# A nanobody against a cupin domain protein

The target was an (S)-ureidoglycine aminohydrolase cupin domain-containing protein from Actinomycetes.

Target sequence: MTDHLLAPNAVLQGADVALADNPLAPEDVVAGSPRSGIVSLAAVGDTEVGVWELGVGVVQDTEVDEAFVVLSGEATVDFADGTPSLELRAGSIGRLAAGARTTWTVRETLRKVYVA

Starting nanobody, numbered sequentially like the target: DVQLVESGGGLVQPGGSLRLSCAASGDISGIEIMGWYRQAPGKQRELVATISKGGSTDYADSVKGRFTISRDNAKNTVYLQMNSLRPEDTAVYYCNAIDKYPGDEPTEYWGQGTLVTVSS

A model of the two together, with the target as the first chain:
């Protein structure tokens, strides 16, 4: 796998990883002018490991099945179906179900490592 | 309804300082995030600094170390202290508030803007 950013037996600092622009659909931006970035680092078995970032604002999304670790930032994730909200900060480990309709209220730019 | 009123803009020399104020009034109990955006002629409006209800702050890279956002909850006022001003800081600065009640759709409010001119 010669084109992955994270080679086997190697390490990256997640805070320092350069991200590609991840354009948000205008209908998904509810408030503010958040920007999003994403990069895939590696495939581990059937999963992708990557870094994702979302700036301050309110954004709606439909989730995929993923686990994640928050590196930095602060946000609340609300669920349309009434599932109790998640409060995220540095060190939070979370899981999102495929198809979940979420609203992210980002209070400090949030950067996470995801496995999906 | 939320009303945002900015003040403190003006003309300043490079290297100088200004302090912007944004007073919020109306139905302000649901405000989660307040902040400052700026728009130079011919450019897109860009984030400058934000402060959450809980005091968490975020800054654009271009202003880190020079600008400081703060909040006086008793006065419902947010301040932007701008130090070491540069000509590229010239813009109309807009106060912004994001209102998010549990269970409600978020609402975004903008002030009318205050002009900051840094002349070289």
């Amino acid at each position: 796998m010669t084109d992955h950013l994270l080679a086997p037996n190697a390490v990256l600092q997640g805070a320092d990883v350069a991200l590609a622009d991840n354009p948000l659909a205008p209908e998904d931006v509810v408030a503010g002018s958040p920007r999003s970035g994403i990069v895939s680092l590696a495939a581990v078995g059937d999963t992708e490991v990557g870094v994702w970032e979302l700036g301050v604002g309110v954004v709606q999304d439909t989730e995929v099945d993923e686990a994640f670790v928050v590196l930095s930032g602060e946000a609340t994730v609300d669920f349309a179906d009434g599932t109790p909200s998640l409060e995220l900060r540095a060190g939070s480990i979370g899981r999102l179900a495929a198809g979940a309709r979420t609203t992210w209220t980002v209070r400090e730019t949030l950067r996470k490592v995801y496995v999906a | 309804d939320v009303q945002l009123v900015e003040s403190g803009g003006g003309l300043v020399q490079p290297g100088g300082s200004l302090r912007l104020s944004c007073a919020a009034s109306g139905d302000i109990s649901g405000i989660e995030i307040m902040g400052w955006y700026r728009q130079a002629p011919g450019k897109q409006r860009e984030l400058v600094a934000t402060i959450s209800k809980g005091g968490s702050t975020d800054y654009a890279d271009s202003v880190k170390g020079r600008f400081t956002i703060s909040r006086d909850n008793a006065k419902n006022t947010v301040y932007l202290q701008m130090n070491s001003l540069r000509p590229e800081d010239t813009a109309v600065y807009y106060c912004n508030a994001i209102d998010k009640y549990p269970g409600d759709e978020p609402t975004e409010y903008w002030g009318q803007g205050t002009l900051v001119t840094v002349s070289s």

All structures and effects on binding described here were computed, not measured.

## CDR1 and CDR2 around the target's Val56

The first mutant put tryptophan in place of the binder's Ile33, a CDR1 residue that rested against the target's Val56 and Arg107. It was predicted to bind far more weakly than the incumbent, the best design so far, which here was the starting nanobody. No reliable complex emerged, perhaps because the indole ring was too large for the space.

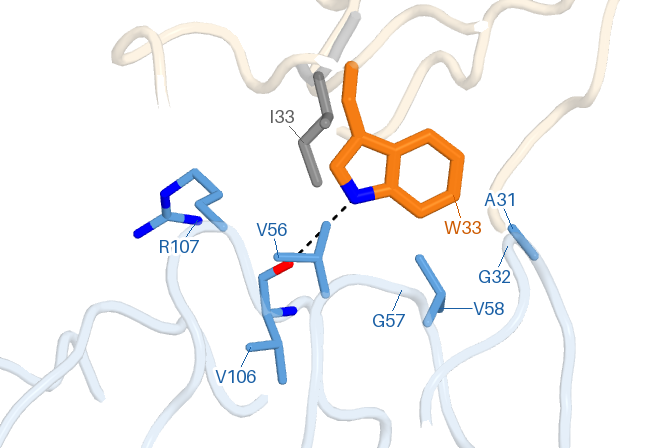
Tryptophan (orange) in place of Ile33 (gray), with target residues including Val56 and Arg107 in blue. Only one of the repeated predictions is pictured each time, with dashes for its possible hydrogen bonds; a bond that most other predictions lack is treated as absent in the text.

Next came leucine in place of Ser56, whose hydroxyl in CDR2 formed a hydrogen bond with the target's Glu74. The computed effect on binding was essentially null, and the incumbent stayed. Leucine lay against Glu74, so packing may have compensated for the missing bond.

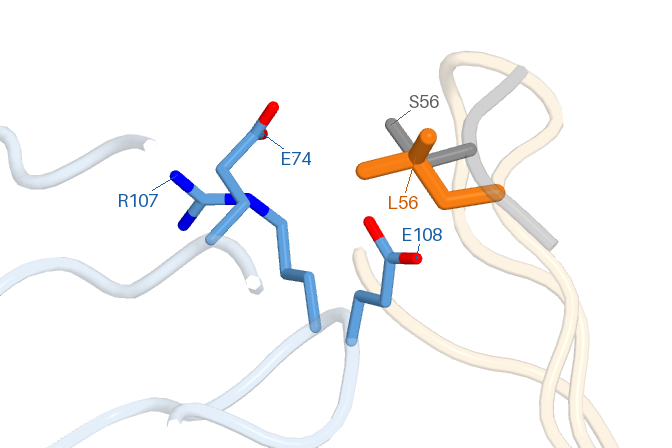
Leucine in place of Ser56, with the target's Glu74, Arg107 and Glu108.

The binder's Asp58 touched the target's Val56 and hydrogen-bonded to its Thr109. With asparagine in place of Asp58, the predicted verdict was detrimental. The mutant had no dependable placement on the target. Since asparagine keeps the size but removes the charge, the carboxylate was probably the better partner for Thr109.

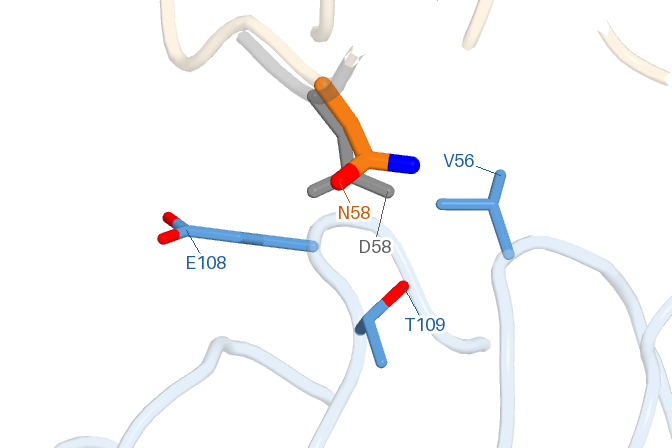
Asparagine in place of Asp58, with the target's Val56, Glu108 and Thr109.

## CDR2 and CDR3 across the binding site

One mutant combined leucine in place of Thr50, glutamate in place of Ser56, phenylalanine in place of Ile98 and arginine in place of Pro106. On the target, Thr50 had touched Val56, Ser56 had bonded to Glu74, Ile98 had met Ala31, and Pro106 had covered Val30 and Val58. Predicted affinity was severely compromised, and the docking became uncertain. Crowding or repulsion between glutamates was plausible, but no single substitution could be blamed.

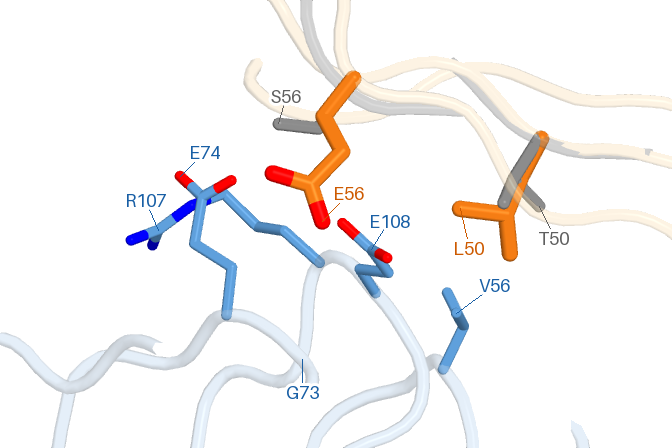
Leucine in place of Thr50 and glutamate in place of Ser56, overlaid on the earlier pose near the target's Val56 and Glu74.

In CDR3, the binder's Glu108 lay against the target's Ala31 and hydrogen-bonded to the backbone of its Gly32. Serine in place of this glutamate made the modelled binder hold on far less tightly. No trustworthy arrangement was found, and serine was probably too short to reach that target loop.

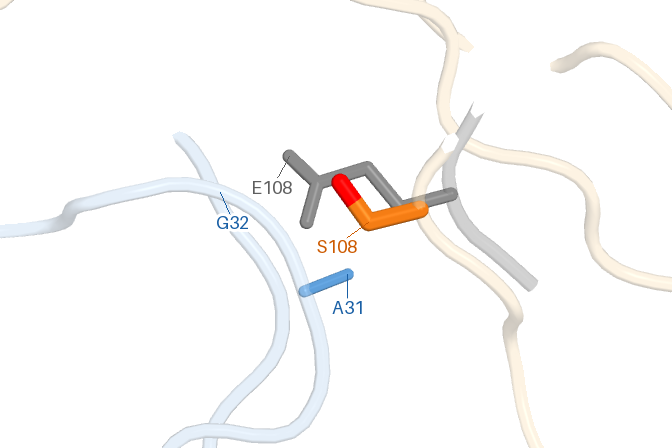
Serine in place of the binder's Glu108, with the target's Ala31 and Gly32.

Threonine was tried in place of Ser52, a CDR2 residue nestled against the target's Arg107. This mutant was expected to bind much more weakly than the incumbent. Its position on the target was unresolved, suggesting little room for even one added methyl group.

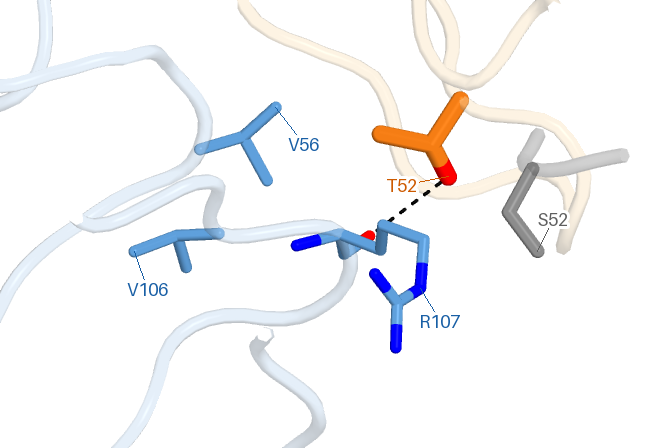
Threonine in place of Ser52, with the target's Val56, Val106 and Arg107.

Another mutant carried lysine in place of Ile33, valine in place of Thr57, proline in place of Asp58 and arginine in place of Lys100. On the target, Ile33 had contacted Val56 and Arg107, Thr57 had grazed Glu108, Asp58 had engaged Val56 and Thr109, and Lys100 had formed a salt bridge with Asp78. The computed effect was strongly unfavorable, with no credible complex. A positive charge beside Arg107 or the loss of the bond to Thr109 could have contributed, though the effects could not be separated.

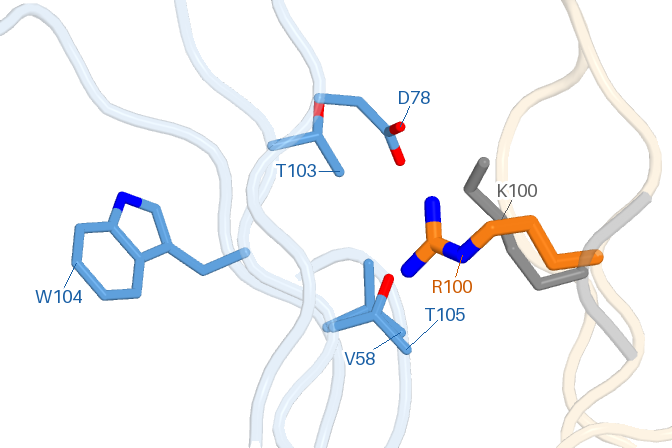
Arginine in place of Lys100, overlaid on the earlier pose near the target's Asp78, Thr103 and Thr105.

## CDR2 along the target's Val56 and Arg107 to Thr109

Glutamate in place of the binder's Ser52 again altered the contact with the target's Arg107. The predicted verdict was highly detrimental. A salt bridge might have seemed possible, but no convincing binding mode appeared. Together with the threonine result, this suggested that small size mattered more here than complementary charge.

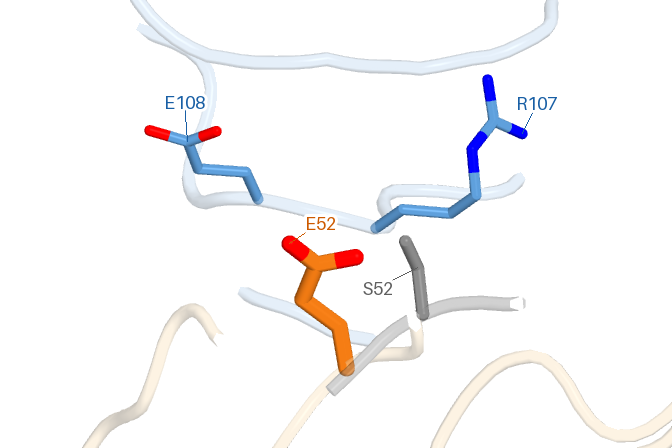
Glutamate in place of Ser52, with the target's Arg107 and Glu108.

Phenylalanine was introduced in place of the binder's Thr50, which leaned on the target's Val56. Modelled affinity was badly compromised, and the binder found no settled position. Although valine welcomes nonpolar neighbors, the ring probably needed more space than was available.

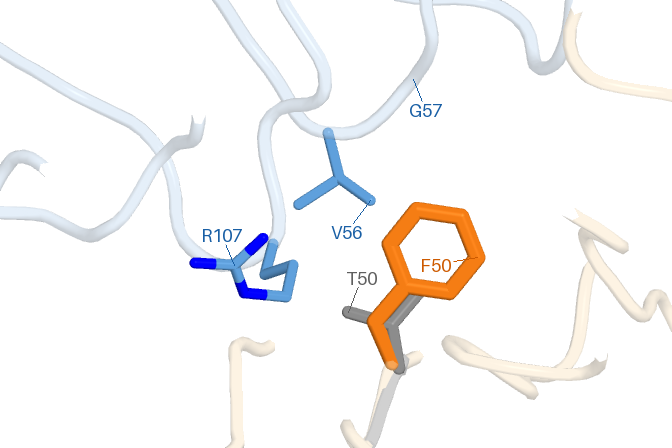
Phenylalanine in place of Thr50, overlaid on the earlier pose near the target's Val56, Gly57 and Arg107.

Tyrosine in place of Ser56 came with glutamate in place of Asp58, changing the residues that hydrogen-bonded to the target's Glu74 and Thr109, respectively. The pair made the binder stick more tightly in the prediction, and this mutant became the incumbent.

Tyrosine packed against the target's Val56 and Glu108, while Glu58 kept the Val56 contact and the Thr109 bond. Elsewhere, the binder's Glu32 gained packing and a salt bridge with the target's Arg107, and framework Tyr37 bonded to the backbone of the target's Ser33. The binder's Pro106 lost touch with the target's Val30. These scattered changes suggested that the whole binder had settled differently, an effect attributable only to the pair.

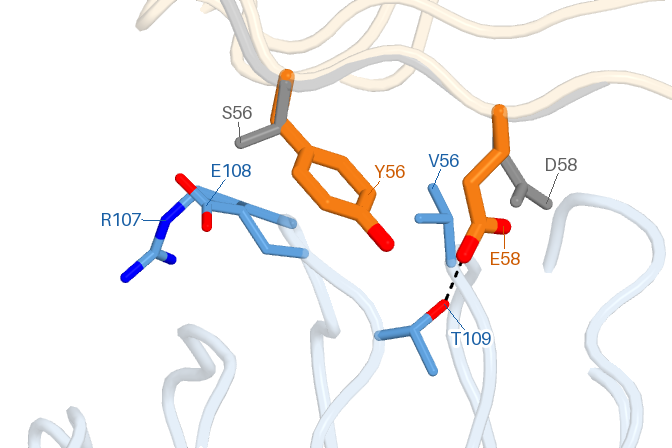
Tyrosine in place of Ser56 and glutamate in place of Asp58, with the old binder laid onto the new pose beside the target's Val56, Glu108 and Thr109.

In this incumbent, Thr50 only brushed the target's Val56. With proline in place of Thr50, the mutant was predicted to bind about as strongly, and it was not adopted. Proline packed against Val56, but the binder's Glu58 stopped doing so and its Pro106 left the target's Thr103. The gain and losses may have cancelled.

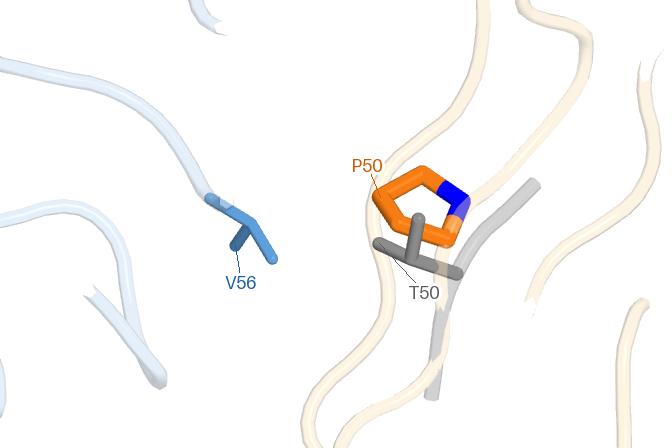
Proline in place of Thr50, with the target's Val56.

Glycine in place of the binder's Tyr56 removed the ring that lay against the target's Val56 and Glu108. The computed effect was unfavorable. Glycine scarcely reached Glu108, and the binder's Tyr37 lost its bond to the target's Ser33. The binder's Glu58 gained a bond to the backbone of the target's Thr109, apparently too little to offset these losses.

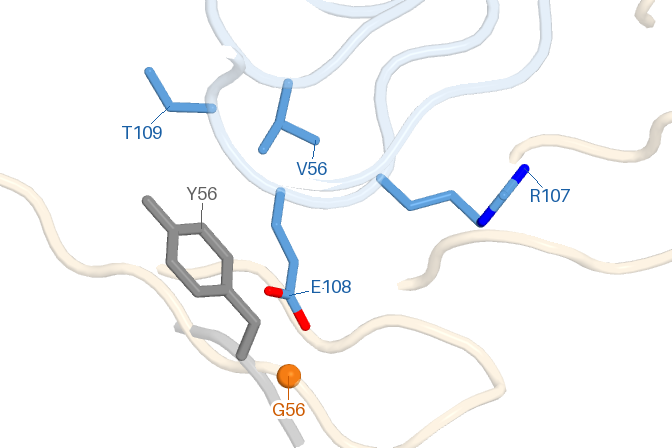
Glycine in place of Tyr56, with the target's Val56, Arg107, Glu108 and Thr109.

## Positions 50 to 57 and the middle of CDR3

Glycine in place of Tyr56 was then combined with leucine in place of Thr57, valine in place of Lys100 and glycine in place of Tyr101. Besides the Tyr56 packing, the old residues supplied the salt bridge from Lys100 to the target's Asp78, while Thr57 and Tyr101 made no persistent contact. The predicted verdict was beneficial, and all four substitutions passed into the new incumbent.

Gly56 and Leu57 only grazed the target's Glu108, Val100 skimmed its Val58 and Thr105, and Gly101 made no lasting contact. Framework Leu47 now packed against the target's Val56, and Glu58 bonded to the Thr109 backbone. The binder's Tyr37 lost its bond to the target's Ser33, and Pro106 lost its contact with the target's Thr103. Since Gly56 alone had been unfavorable, the benefit presumably depended on one or more of the other three substitutions, though their sparse contacts did not explain it.

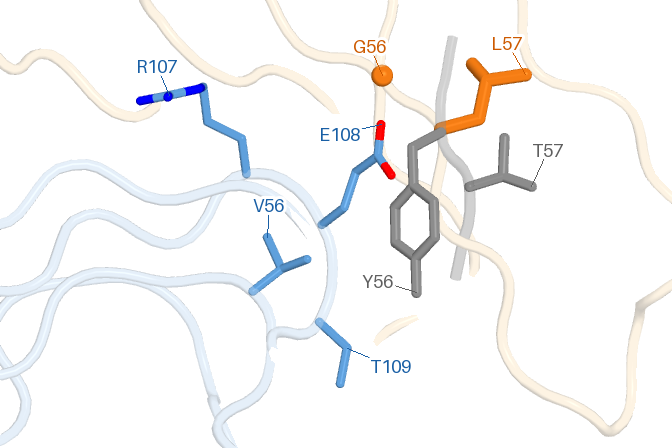
Glycine in place of Tyr56 and leucine in place of Thr57, with the target's Val56, Arg107, Glu108 and Thr109.

Proline in place of Thr50 was tried again, now that the threonine packed against the target's Val56. Predicted affinity was greatly compromised. Proline also packed there, and the binder's Glu58 again lost its Val56 contact, so contacts alone did not account for the different result. Proline's backbone constraint may have been harder to accommodate in this background.

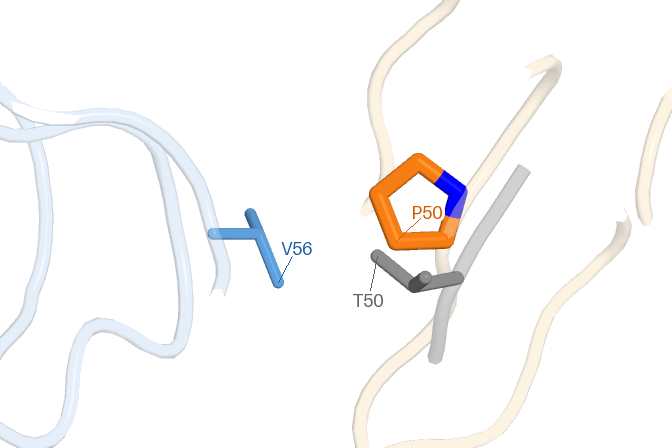
Proline in place of Thr50 in the Gly56 background, with the target's Val56.

Lysine went in place of the binder's Gly56, which had only fleeting contact with the target's Glu108. This made the modelled binder grip more tightly, and the mutant became the incumbent. Lysine packed against the target's Glu74 and Glu108 and formed a salt bridge with Glu74, while the binder's Tyr37 gained contact with the target's Gly32. A long, positive side chain probably suited this acidic patch in both reach and charge.

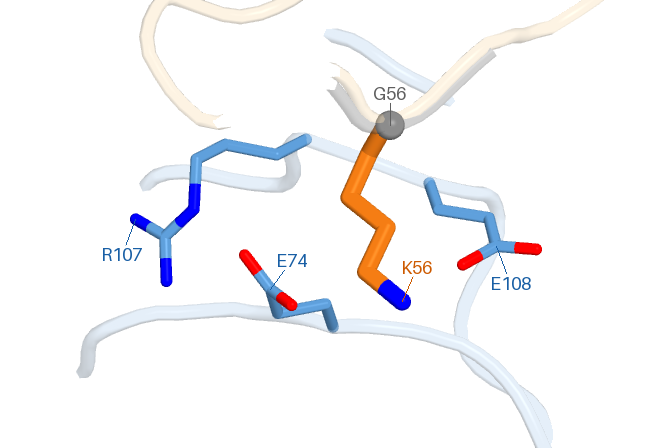
Lysine in place of Gly56, with the target's Glu74, Arg107 and Glu108.

## CDR3 at the target's Val30 to Ser33 loop

Glutamate was tested in place of the binder's Ile98, which rested on the target's Ala31. The mutant was predicted to bind far more weakly than the incumbent and yielded no reliable complex. Burying a charge against alanine's methyl group was probably costly.

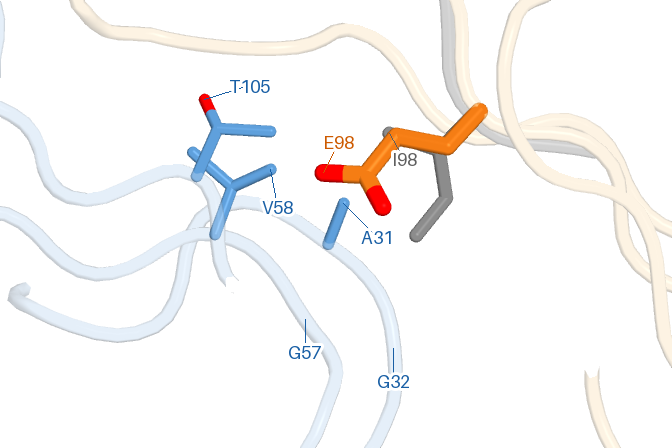
Glutamate in place of Ile98, overlaid on the earlier pose near the target's Ala31, Gly32 and Val58.

Valine in place of Pro106 accompanied tyrosine in place of the binder's Glu108. Proline had touched the target's Val58, and glutamate had engaged its Ala31 and Gly32 backbone. The computed effect was strongly unfavorable, leaving the docking uncertain. Loss of the glutamate's bond would fit the earlier serine result, but removing proline's rigidity could also have mattered.

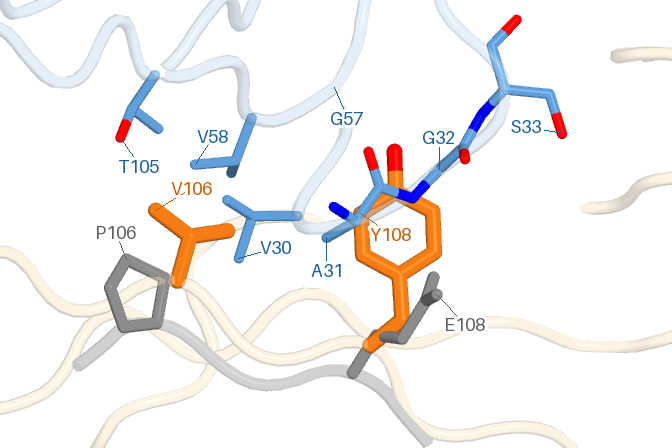
Valine in place of Pro106 and tyrosine in place of Glu108, overlaid on the earlier pose near the target's Ala31, Gly32 and Val58.

## The interface as a whole

The best design carried Lys56, Leu57, Glu58, Val100 and Gly101. Its interface was modelled with confidence, and it was predicted to bind far better than the starting nanobody.

Final sequence: DVQLVESGGGLVQPGGSLRLSCAASGDISGIEIMGWYRQAPGKQRELVATISKGGKLEYADSVKGRFTISRDNAKNTVYLQMNSLRPEDTAVYYCNAIDVGPGDEPTEYWGQGTLVTVSS

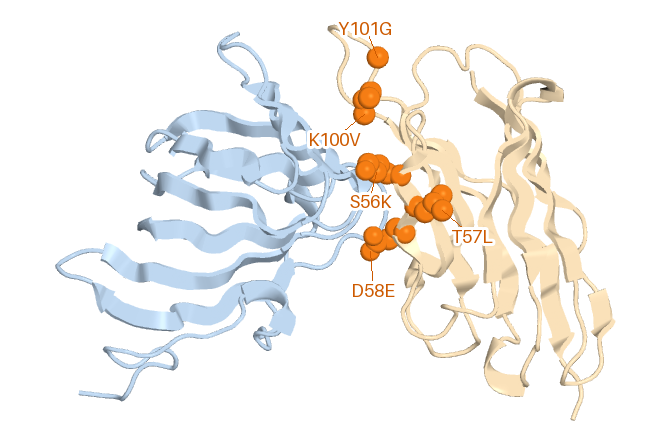
The final complex, with the target in pale blue, the binder in pale orange and the substituted side chains as orange spheres.

The predictions favored surrounding the target's Val56 with the binder's Ile33, Leu47, Thr50 and Glu58, and flanking its Arg107 with Ile33, a small Ser52 and an acidic Glu32. They favored lysine at binder position 56, facing the target's Glu74 and Glu108, and a carboxylate at position 58 to bond with its Thr109.

At the target's Ala31 to Ser33 loop, the favored design kept a nonpolar Ile98, framework Tyr37 and a Glu108 long enough to reach the backbone, with Pro106 nearby on the target's Val58. The salt bridge to the target's Asp78 was dispensable in the combination tested.

The predictions argued against aromatic bulk at binder positions 33 and 50, enlarging Ser52, neutralizing position 58, placing an acid at 98 or shortening Glu108. They also favored avoiding proline at position 50, which was neutral in one background and very costly in another.